Antibody Fv design against a Bacillaceae DUF3291 domain-containing protein

The starting antibody covers a charged helix near the C-terminus of a DUF3291 domain-containing protein from Bacillaceae, along with the loop that follows and the edge of a nearby strand. All structures here are predicted, and every binding outcome is computed from them rather than measured.

Target sequence: MIVSITRLHLRGIHTLPTFTWMTVCSHFQIRKTKGLEHISYQKEGVLTYWTMSIWHSPEDMKAFRNHGAHFRAMKHSRQLADELQYIQFSTTTKTLSWDECKERLHQKYRSKVL

Starting Fv: VH: EVQLQESGPSLVKPSQTLSLTCSVTGDSITRDSWSWIRKFPGNKLEYMGYIDYDGDTDYHPSLKSRISITRDTSKNQYYLQLNSVTTEDTATYYCARFPLDYWGQGTSVTVSS VL: DIVLTQSPATLSVTPGDSVSLSCRASQSVSRYFHWYQQKSHESPRLLIKYASTLESGIPSRFSGSGSGTDFTLSINSVETEDFGMYFCQQSRSFPRTFGGGTKLEIK

This is the structural model for those sequences.
Amino acid sequence: MIVSITRLHLRGIHTLPTFTWMTVCSHFQIRKTKGLEHISYQKEGVLTYWTMSIWHSPEDMKAFRNHGAHFRAMKHSRQLADELQYIQFSTTTKTLSWDECKERLHQKYRSKVL
Amino acid sequence: EVQLQESGPSLVKPSQTLSLTCSVTGDSITRDSWSWIRKFPGNKLEYMGYIDYDGDTDYHPSLKSRISITRDTSKNQYYLQLNSVTTEDTATYYCARFPLDYWGQGTSVTVSS
Amino acid sequence: DIVLTQSPATLSVTPGDSVSLSCRASQSVSRYFHWYQQKSHESPRLLIKYASTLESGIPSRFSGSGSGTDFTLSINSVETEDFGMYFCQQSRSFPRTFGGGTKLEIK
Repeated sequence: MIVSITRLHLRGIHTLPTFTWMTVCSHFQIRKTKGLEHISYQKEGVLTYWTMSIWHSPEDMKAFRNHGAHFRAMKHSRQLADELQYIQFSTTTKTLSWDECKERLHQKYRSKVL
Repeated sequence: EVQLQESGPSLVKPSQTLSLTCSVTGDSITRDSWSWIRKFPGNKLEYMGYIDYDGDTDYHPSLKSRISITRDTSKNQYYLQLNSVTTEDTATYYCARFPLDYWGQGTSVTVSS
Repeated sequence: DIVLTQSPATLSVTPGDSVSLSCRASQSVSRYFHWYQQKSHESPRLLIKYASTLESGIPSRFSGSGSGTDFTLSINSVETEDFGMYFCQQSRSFPRTFGGGTKLEIK
């Protein structure tokens, strides 16, 4: 299985209505997408938003990412966020703790986080 | 079940290159981040560096000029190379998987004339 | 580098005693803090991850607490198999660093 972790830091409170709308649309798309094993969301404060998704294959994840509401949200992400960080990795489990997922992403982007 | 095993020479002469192999079974090295850690005489542990799932590396600043971590995905192995060793590099060397939940048995390396 | 200071360096106890091992970080490591046990001739074994989460297969007599700079590993009713070295480790900042260890020995 493959895990996708995304962290967004929004530019400011003014981006929240647009971000919320895009997130809702992407969520309806992802719930209908074949190959999804698990989806989880977490926020940090007002402006930082995390997404964890676990997929059967990289192909299923790529098909979701490159289509529909999520594809449109990706095109707008630079306008909404001043930080956009992403990792993917393989796993044998359907669930991971948020502490581990955050550590993995911070390790990958440590020069930007430091 | 994930298993890691270190292999390599137990004795290396000063100024030579220390080369160690970590053989991984039960997981693919392209799935996780893979580390080298060493334990000095006197129970001091040092995190040496890692190779990431996509082949990116990062190293302890004190070792950066002489360390290299590489991998061979077809063999499911990753490697430590430490150049210009001194007696201060005498230690037990461990390989470990992120988040350091699985460790190899360790291999003792002595740097001596 | 984040320095981790463990105390005490040695702790002598009788089986059945309850003990606490301390580790202090030179700056905040949030929850990115872990505890390891190493017995003679063995590799380190992860006990507690992310300050307070017990690793699978570790006895429930082990527990961890703390956040930021001050962390504690507790062993409720020490058993003879628990004697050995205990190390703390932080993963908030690169390089990852370890404490100097606490030796848990039989009195």

Numbering runs sequentially along each chain. Antibody residues are marked heavy-chain or light-chain, and all other numbered residues are the target's. Each round is compared with the parent sequence, the best design up to that point.

The first round changes heavy-chain arginine 31 to leucine and light-chain tyrosine 32 to glutamate. The arginine rests against Ser90 and the tyrosine against Glu103. Predicted association is strongly disfavored relative to the parent sequence, which stands. The variant cannot be placed reliably. A glutamate beside Glu103 may be repelled, but either replacement could be responsible.

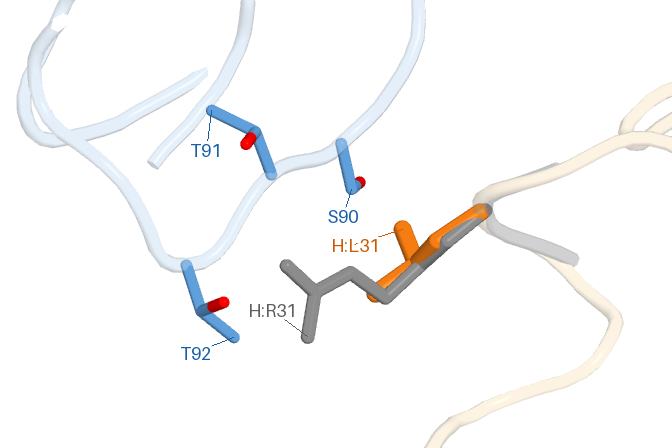
Heavy-chain arginine 31 to leucine, overlaid on the parent pose near Ser90, Thr91 and Thr92, with the old side chain gray, the new one orange and the target blue. These views use one predicted model apiece and draw its polar contacts as dashes; a bond that most other predictions lack is treated as absent in the text.

Round two changes heavy-chain aspartate 58 to arginine, at a CDR-H2 position that forms a salt bridge with Arg110. Predicted binding moves upward, and this becomes the parent sequence. The new side chain lies against Arg110 despite their shared charge. Arginines can stack their flat ends, which may help, though the contacts do not clearly explain the gain.

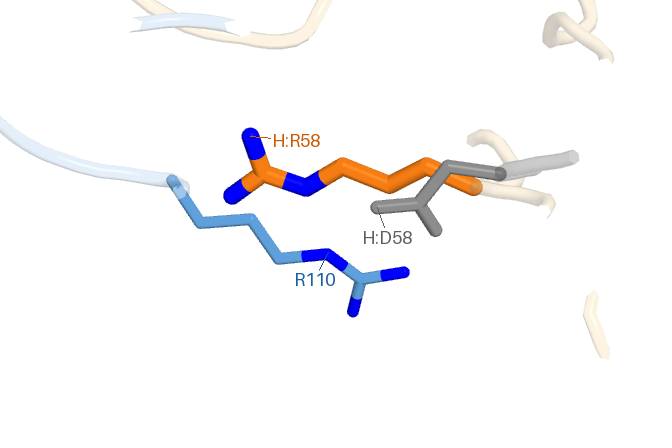
Heavy-chain aspartate 58 to arginine, beside Arg110.

Round three changes heavy-chain threonine 57 to isoleucine and light-chain tyrosine 32 to histidine. The threonine's backbone hydrogen-bonds to Arg110, and the tyrosine now touches Asp99, Glu103 and Val113. Affinity is estimated to be far lower, so neither is kept. No dependable pose emerges. The smaller ring may cover the helix less well, but its effect cannot be separated from the isoleucine's.

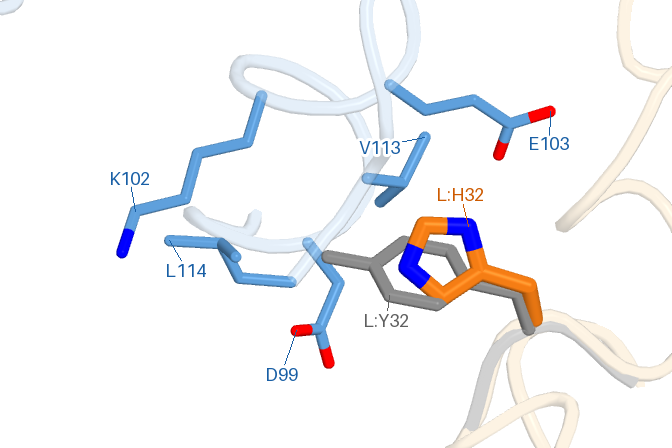
Light-chain tyrosine 32 to histidine, overlaid on the parent pose near Asp99, Glu103 and Val113.

Round four changes light-chain arginine 31 to tyrosine, in CDR-L1, where the arginine pairs with Asp99. Against the parent sequence, predicted affinity is much lower, and the arginine stays. The model finds no convincing placement. A neutral ring cannot form that salt bridge, which suggests the charge pair helps position the antibody.

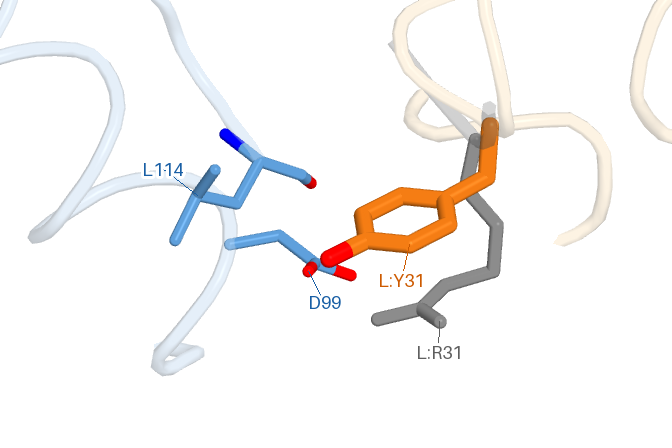
Light-chain arginine 31 to tyrosine, overlaid on the parent pose near Asp99 and Leu114.

Round five changes light-chain tyrosine 32 to asparagine and light-chain tyrosine 50 to histidine. The former covers Asp99, Glu103 and Val113, while the latter touches Asp99 and Glu100 and hydrogen-bonds to Glu103. The pair greatly destabilizes the modelled complex and is dropped. Histidine preserves its predecessor's contacts, whereas asparagine only grazes Glu103. Lost aromatic packing is a plausible cause, though neither replacement is tested alone.

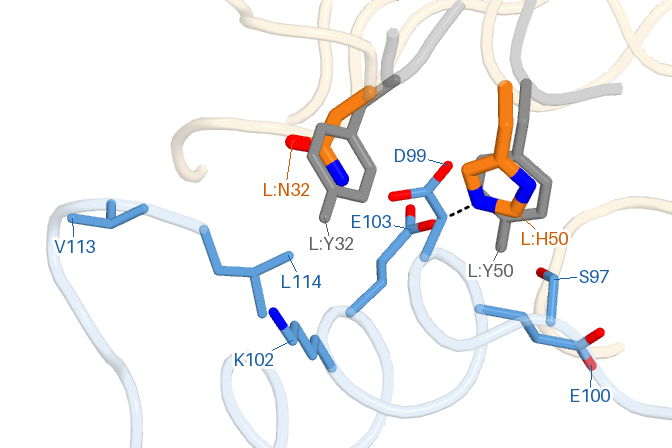
Light-chain tyrosine 32 to asparagine and tyrosine 50 to histidine, near Asp99, Glu100, Glu103 and Val113.

Round six changes heavy-chain aspartate 52 to glutamate and heavy-chain proline 99 to leucine. The aspartate pairs with Lys108, and the proline, in CDR-H3, brushes Glu100 and Arg104. Predicted association is favored over the parent sequence, and both are carried forward. Leucine packs against Glu100, while the glutamate finds no lasting partner. The antibody shifts, bringing heavy-chain Asp27 onto Thr92 and the backbone of heavy-chain Arg31 into hydrogen bonds with Ser90 and Thr91. This new seating may explain the gain, which belongs to the pair.

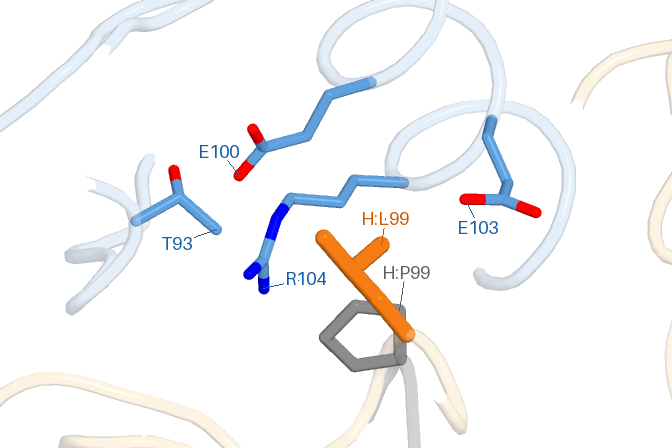
Heavy-chain proline 99 to leucine, near Glu100, Glu103 and Arg104.

Round seven changes heavy-chain arginine 31 to lysine, at a position whose backbone bonds to Ser90, Thr91 and Thr92. Predicted binding shows no clear movement, and the parent sequence stands. Lysine only skims those residues, so the bonds appear dispensable.

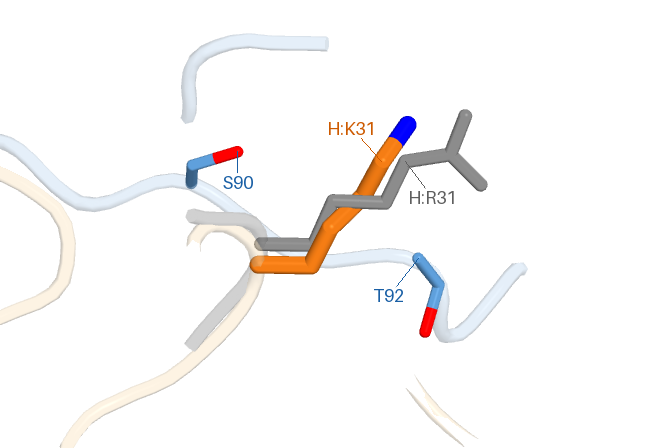
Heavy-chain arginine 31 to lysine, near Ser90 and Thr92.

Round eight changes heavy-chain phenylalanine 98 to arginine and light-chain tyrosine 32 to phenylalanine. The heavy-chain ring sits on Arg104 and Gln107, and the light-chain ring on Lys102, Glu103 and His106. Affinity is estimated to be lower, and both are discarded. The new phenylalanine retains the tyrosine's packing and adds Asp99. Arginine forms salt bridges with Glu100 and Glu103 but sits close to the like charge of Arg104. That repulsion, or the lost heavy-chain ring, may outweigh the bridges, although the missing tyrosine hydroxyl could also matter.

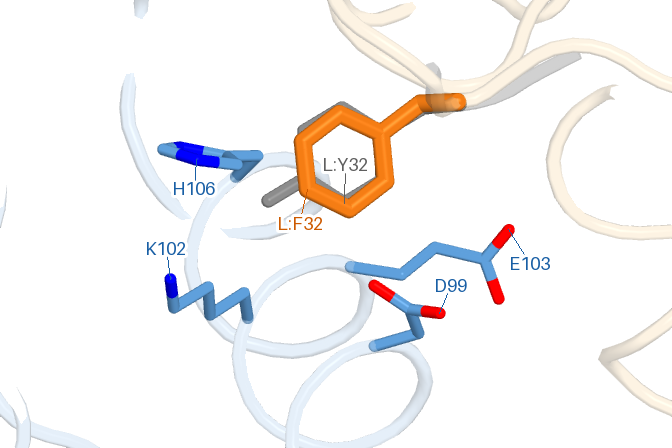
Light-chain tyrosine 32 to phenylalanine, near Asp99, Lys102, Glu103 and His106.

Round nine changes heavy-chain serine 33 to tyrosine and light-chain serine 91 to threonine. The first serine hardly reaches Arg104. The second hydrogen-bonds to Glu103 and, through its backbone, to Gln107. Predicted affinity is far below that of the parent sequence, which stands. Threonine keeps those bonds and tyrosine reaches Phe89, but other contacts with Ser90, Gln107 and Lys108 disappear. Added bulk at either site may disturb the fit.

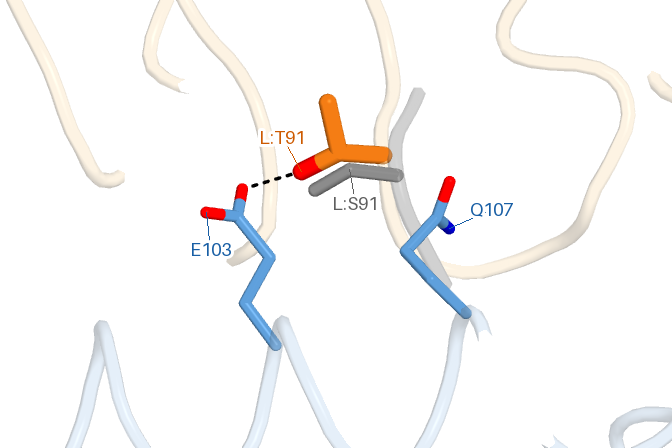
Light-chain serine 91 to threonine, beside Glu103 and Gln107.

Round ten changes heavy-chain aspartate 27 to glutamate, where the aspartate leans on Thr92. This leaves the predicted stability of the complex about unchanged and is not adopted. Glutamate makes no persistent contact, and heavy-chain Arg31 loses its backbone bonds, again suggesting that this edge contributes little.

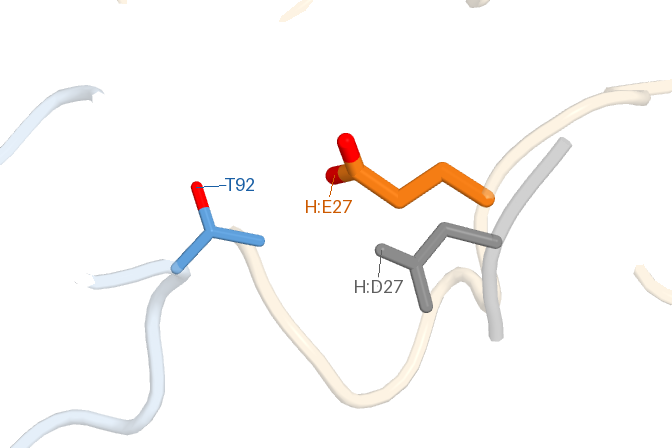
Heavy-chain aspartate 27 to glutamate, near Thr92.

Round eleven changes heavy-chain aspartate 32 to arginine. This CDR-H1 aspartate pairs with Arg104, touches Thr91 and hydrogen-bonds to Thr92. Predicted association is heavily disfavored, so the aspartate stays. The pose shifts, and arginine pairs with Glu100 instead. Reversing the charge opposite Arg104 probably displaces the loop, and the new bridge does not appear to compensate.

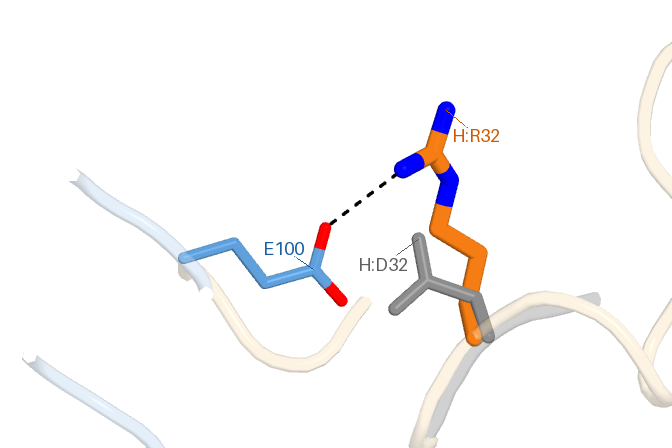
Heavy-chain aspartate 32 to arginine near Glu100, with the parent overlaid on the new pose.

Round twelve changes light-chain serine 91 to leucine, at the CDR-L3 position bonded to Glu103 and Gln107. Predicted binding moves sharply downward, and the serine is retained. The pose becomes uncertain. Leucine is larger and has no hydroxyl for Glu103. Since threonine kept the bond in a variant that also fared poorly, size may matter as well as polarity.

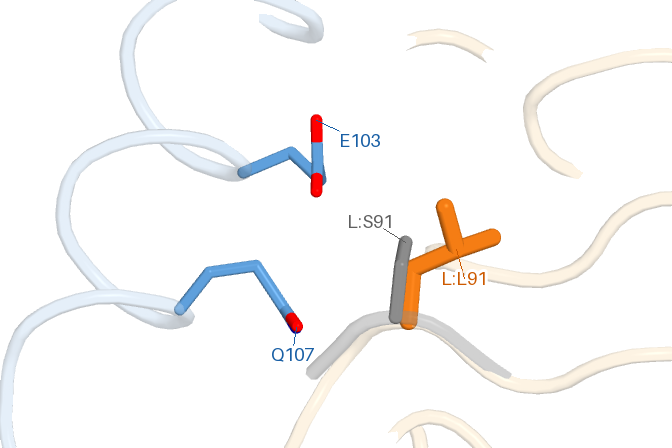
Light-chain serine 91 to leucine, overlaid on the parent pose beside Glu103 and Gln107.

Round thirteen changes heavy-chain arginine 97 to lysine and light-chain tyrosine 50 to tryptophan. The arginine hydrogen-bonds to Thr92, and the tyrosine touches Asp99 and bonds to Glu103. Affinity is estimated to be close to that of the parent sequence, which stands. Lysine loses its hold on the target, while tryptophan packs against Asp99 and Glu100 and still bonds to Glu103. A larger ring with a hydrogen-bond donor seems tolerated here.

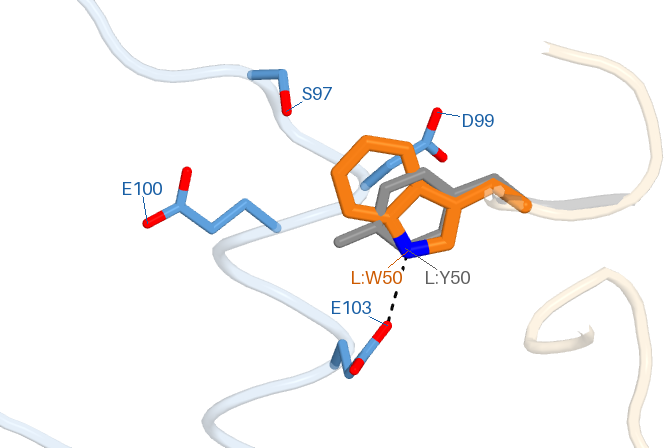
Light-chain tyrosine 50 to tryptophan, near Asp99, Glu100 and Glu103.

Round fourteen changes heavy-chain arginine 31 to lysine and heavy-chain serine 33 to aspartate. The arginine's backbone bonds to Ser90, Thr91 and Thr92, and the serine just reaches Arg104. Predicted affinity is higher, and this becomes the parent sequence. Lysine rests on Thr92, aspartate forms salt bridges with Arg104 and Lys108, and heavy-chain Tyr50 and Glu52 settle against Lys108. Because lysine alone made little difference on the same parent, the aspartate probably supplies the gain by complementing this basic patch.

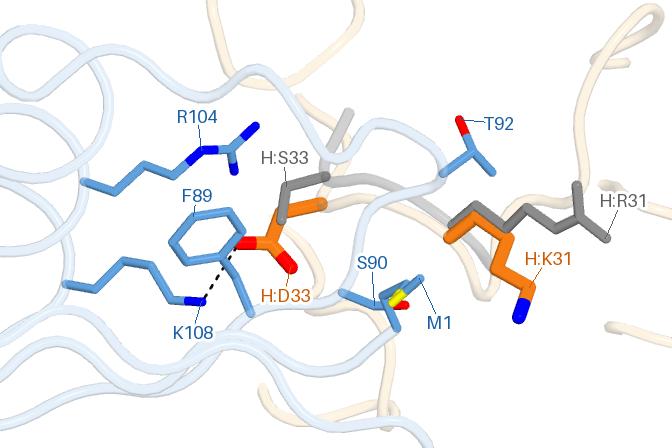
Heavy-chain arginine 31 to lysine and serine 33 to aspartate, near Ser90, Thr92, Arg104 and Lys108.

Round fifteen changes heavy-chain phenylalanine 98 to asparagine, where the ring spans Arg104, Gln107 and Lys108. The replacement destabilizes the predicted complex and is dropped. Asparagine scarcely meets Arg104, and heavy-chain Asp33 and Tyr50 lose their contacts with Lys108. As the arginine variant also hinted, these long target side chains seem to favor an aromatic face to lie against.

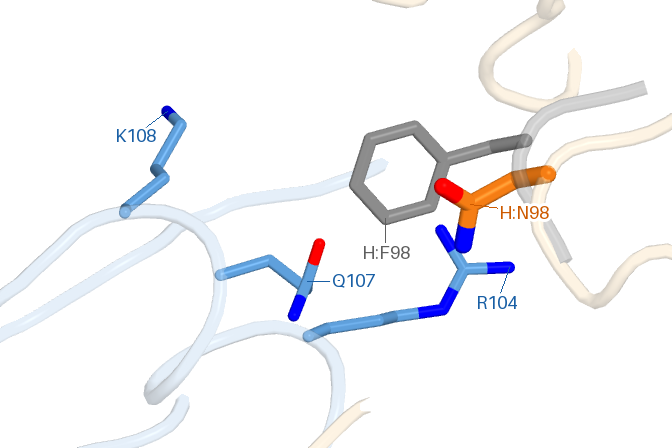
Heavy-chain phenylalanine 98 to asparagine, near Arg104, Gln107 and Lys108.

The best design is that of round fourteen, with a confidently modelled interface and predicted binding far better than at the start. It carries heavy-chain Lys31, Asp33, Glu52, Arg58 and Leu99, with the light chain unchanged.

Final Fv: VH: EVQLQESGPSLVKPSQTLSLTCSVTGDSITKDDWSWIRKFPGNKLEYMGYIEYDGDTRYHPSLKSRISITRDTSKNQYYLQLNSVTTEDTATYYCARFLLDYWGQGTSVTVSS VL: DIVLTQSPATLSVTPGDSVSLSCRASQSVSRYFHWYQQKSHESPRLLIKYASTLESGIPSRFSGSGSGTDFTLSINSVETEDFGMYFCQQSRSFPRTFGGGTKLEIK

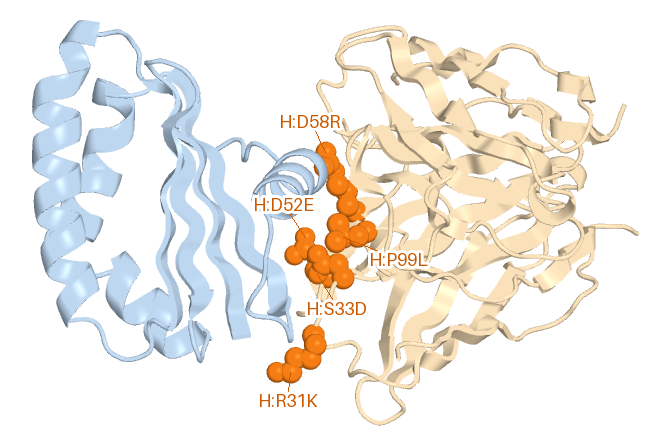
The final complex, with the target pale blue, the antibody pale orange and side chains that differ from the start shown as orange spheres.

The predictions favor a binder that matches the charges along the helix. Arg104 and Lys108 suit acidic partners, supplied by heavy-chain Asp32, Asp33 and Glu52, with heavy-chain Phe98 packed alongside. Asp99 suits the positive charge of light-chain Arg31. Glu103 is held by light-chain Arg96 and by hydrogen bonds from light-chain His34, Tyr50 and the small Ser91, with light-chain Tyr32 covering it. Arg110 is an exception to charge matching, favoring arginine over aspartate at heavy-chain position 58. Contacts along Ser90 to Thr92 appear more forgiving. The predictions argue against a positive charge opposite Arg104, loss of the Asp99 bridge, bulk at light-chain position 91, and polar substitutes for heavy-chain Phe98. Light-chain Tyr32 also looks worth keeping, although it is only ever replaced together with another residue.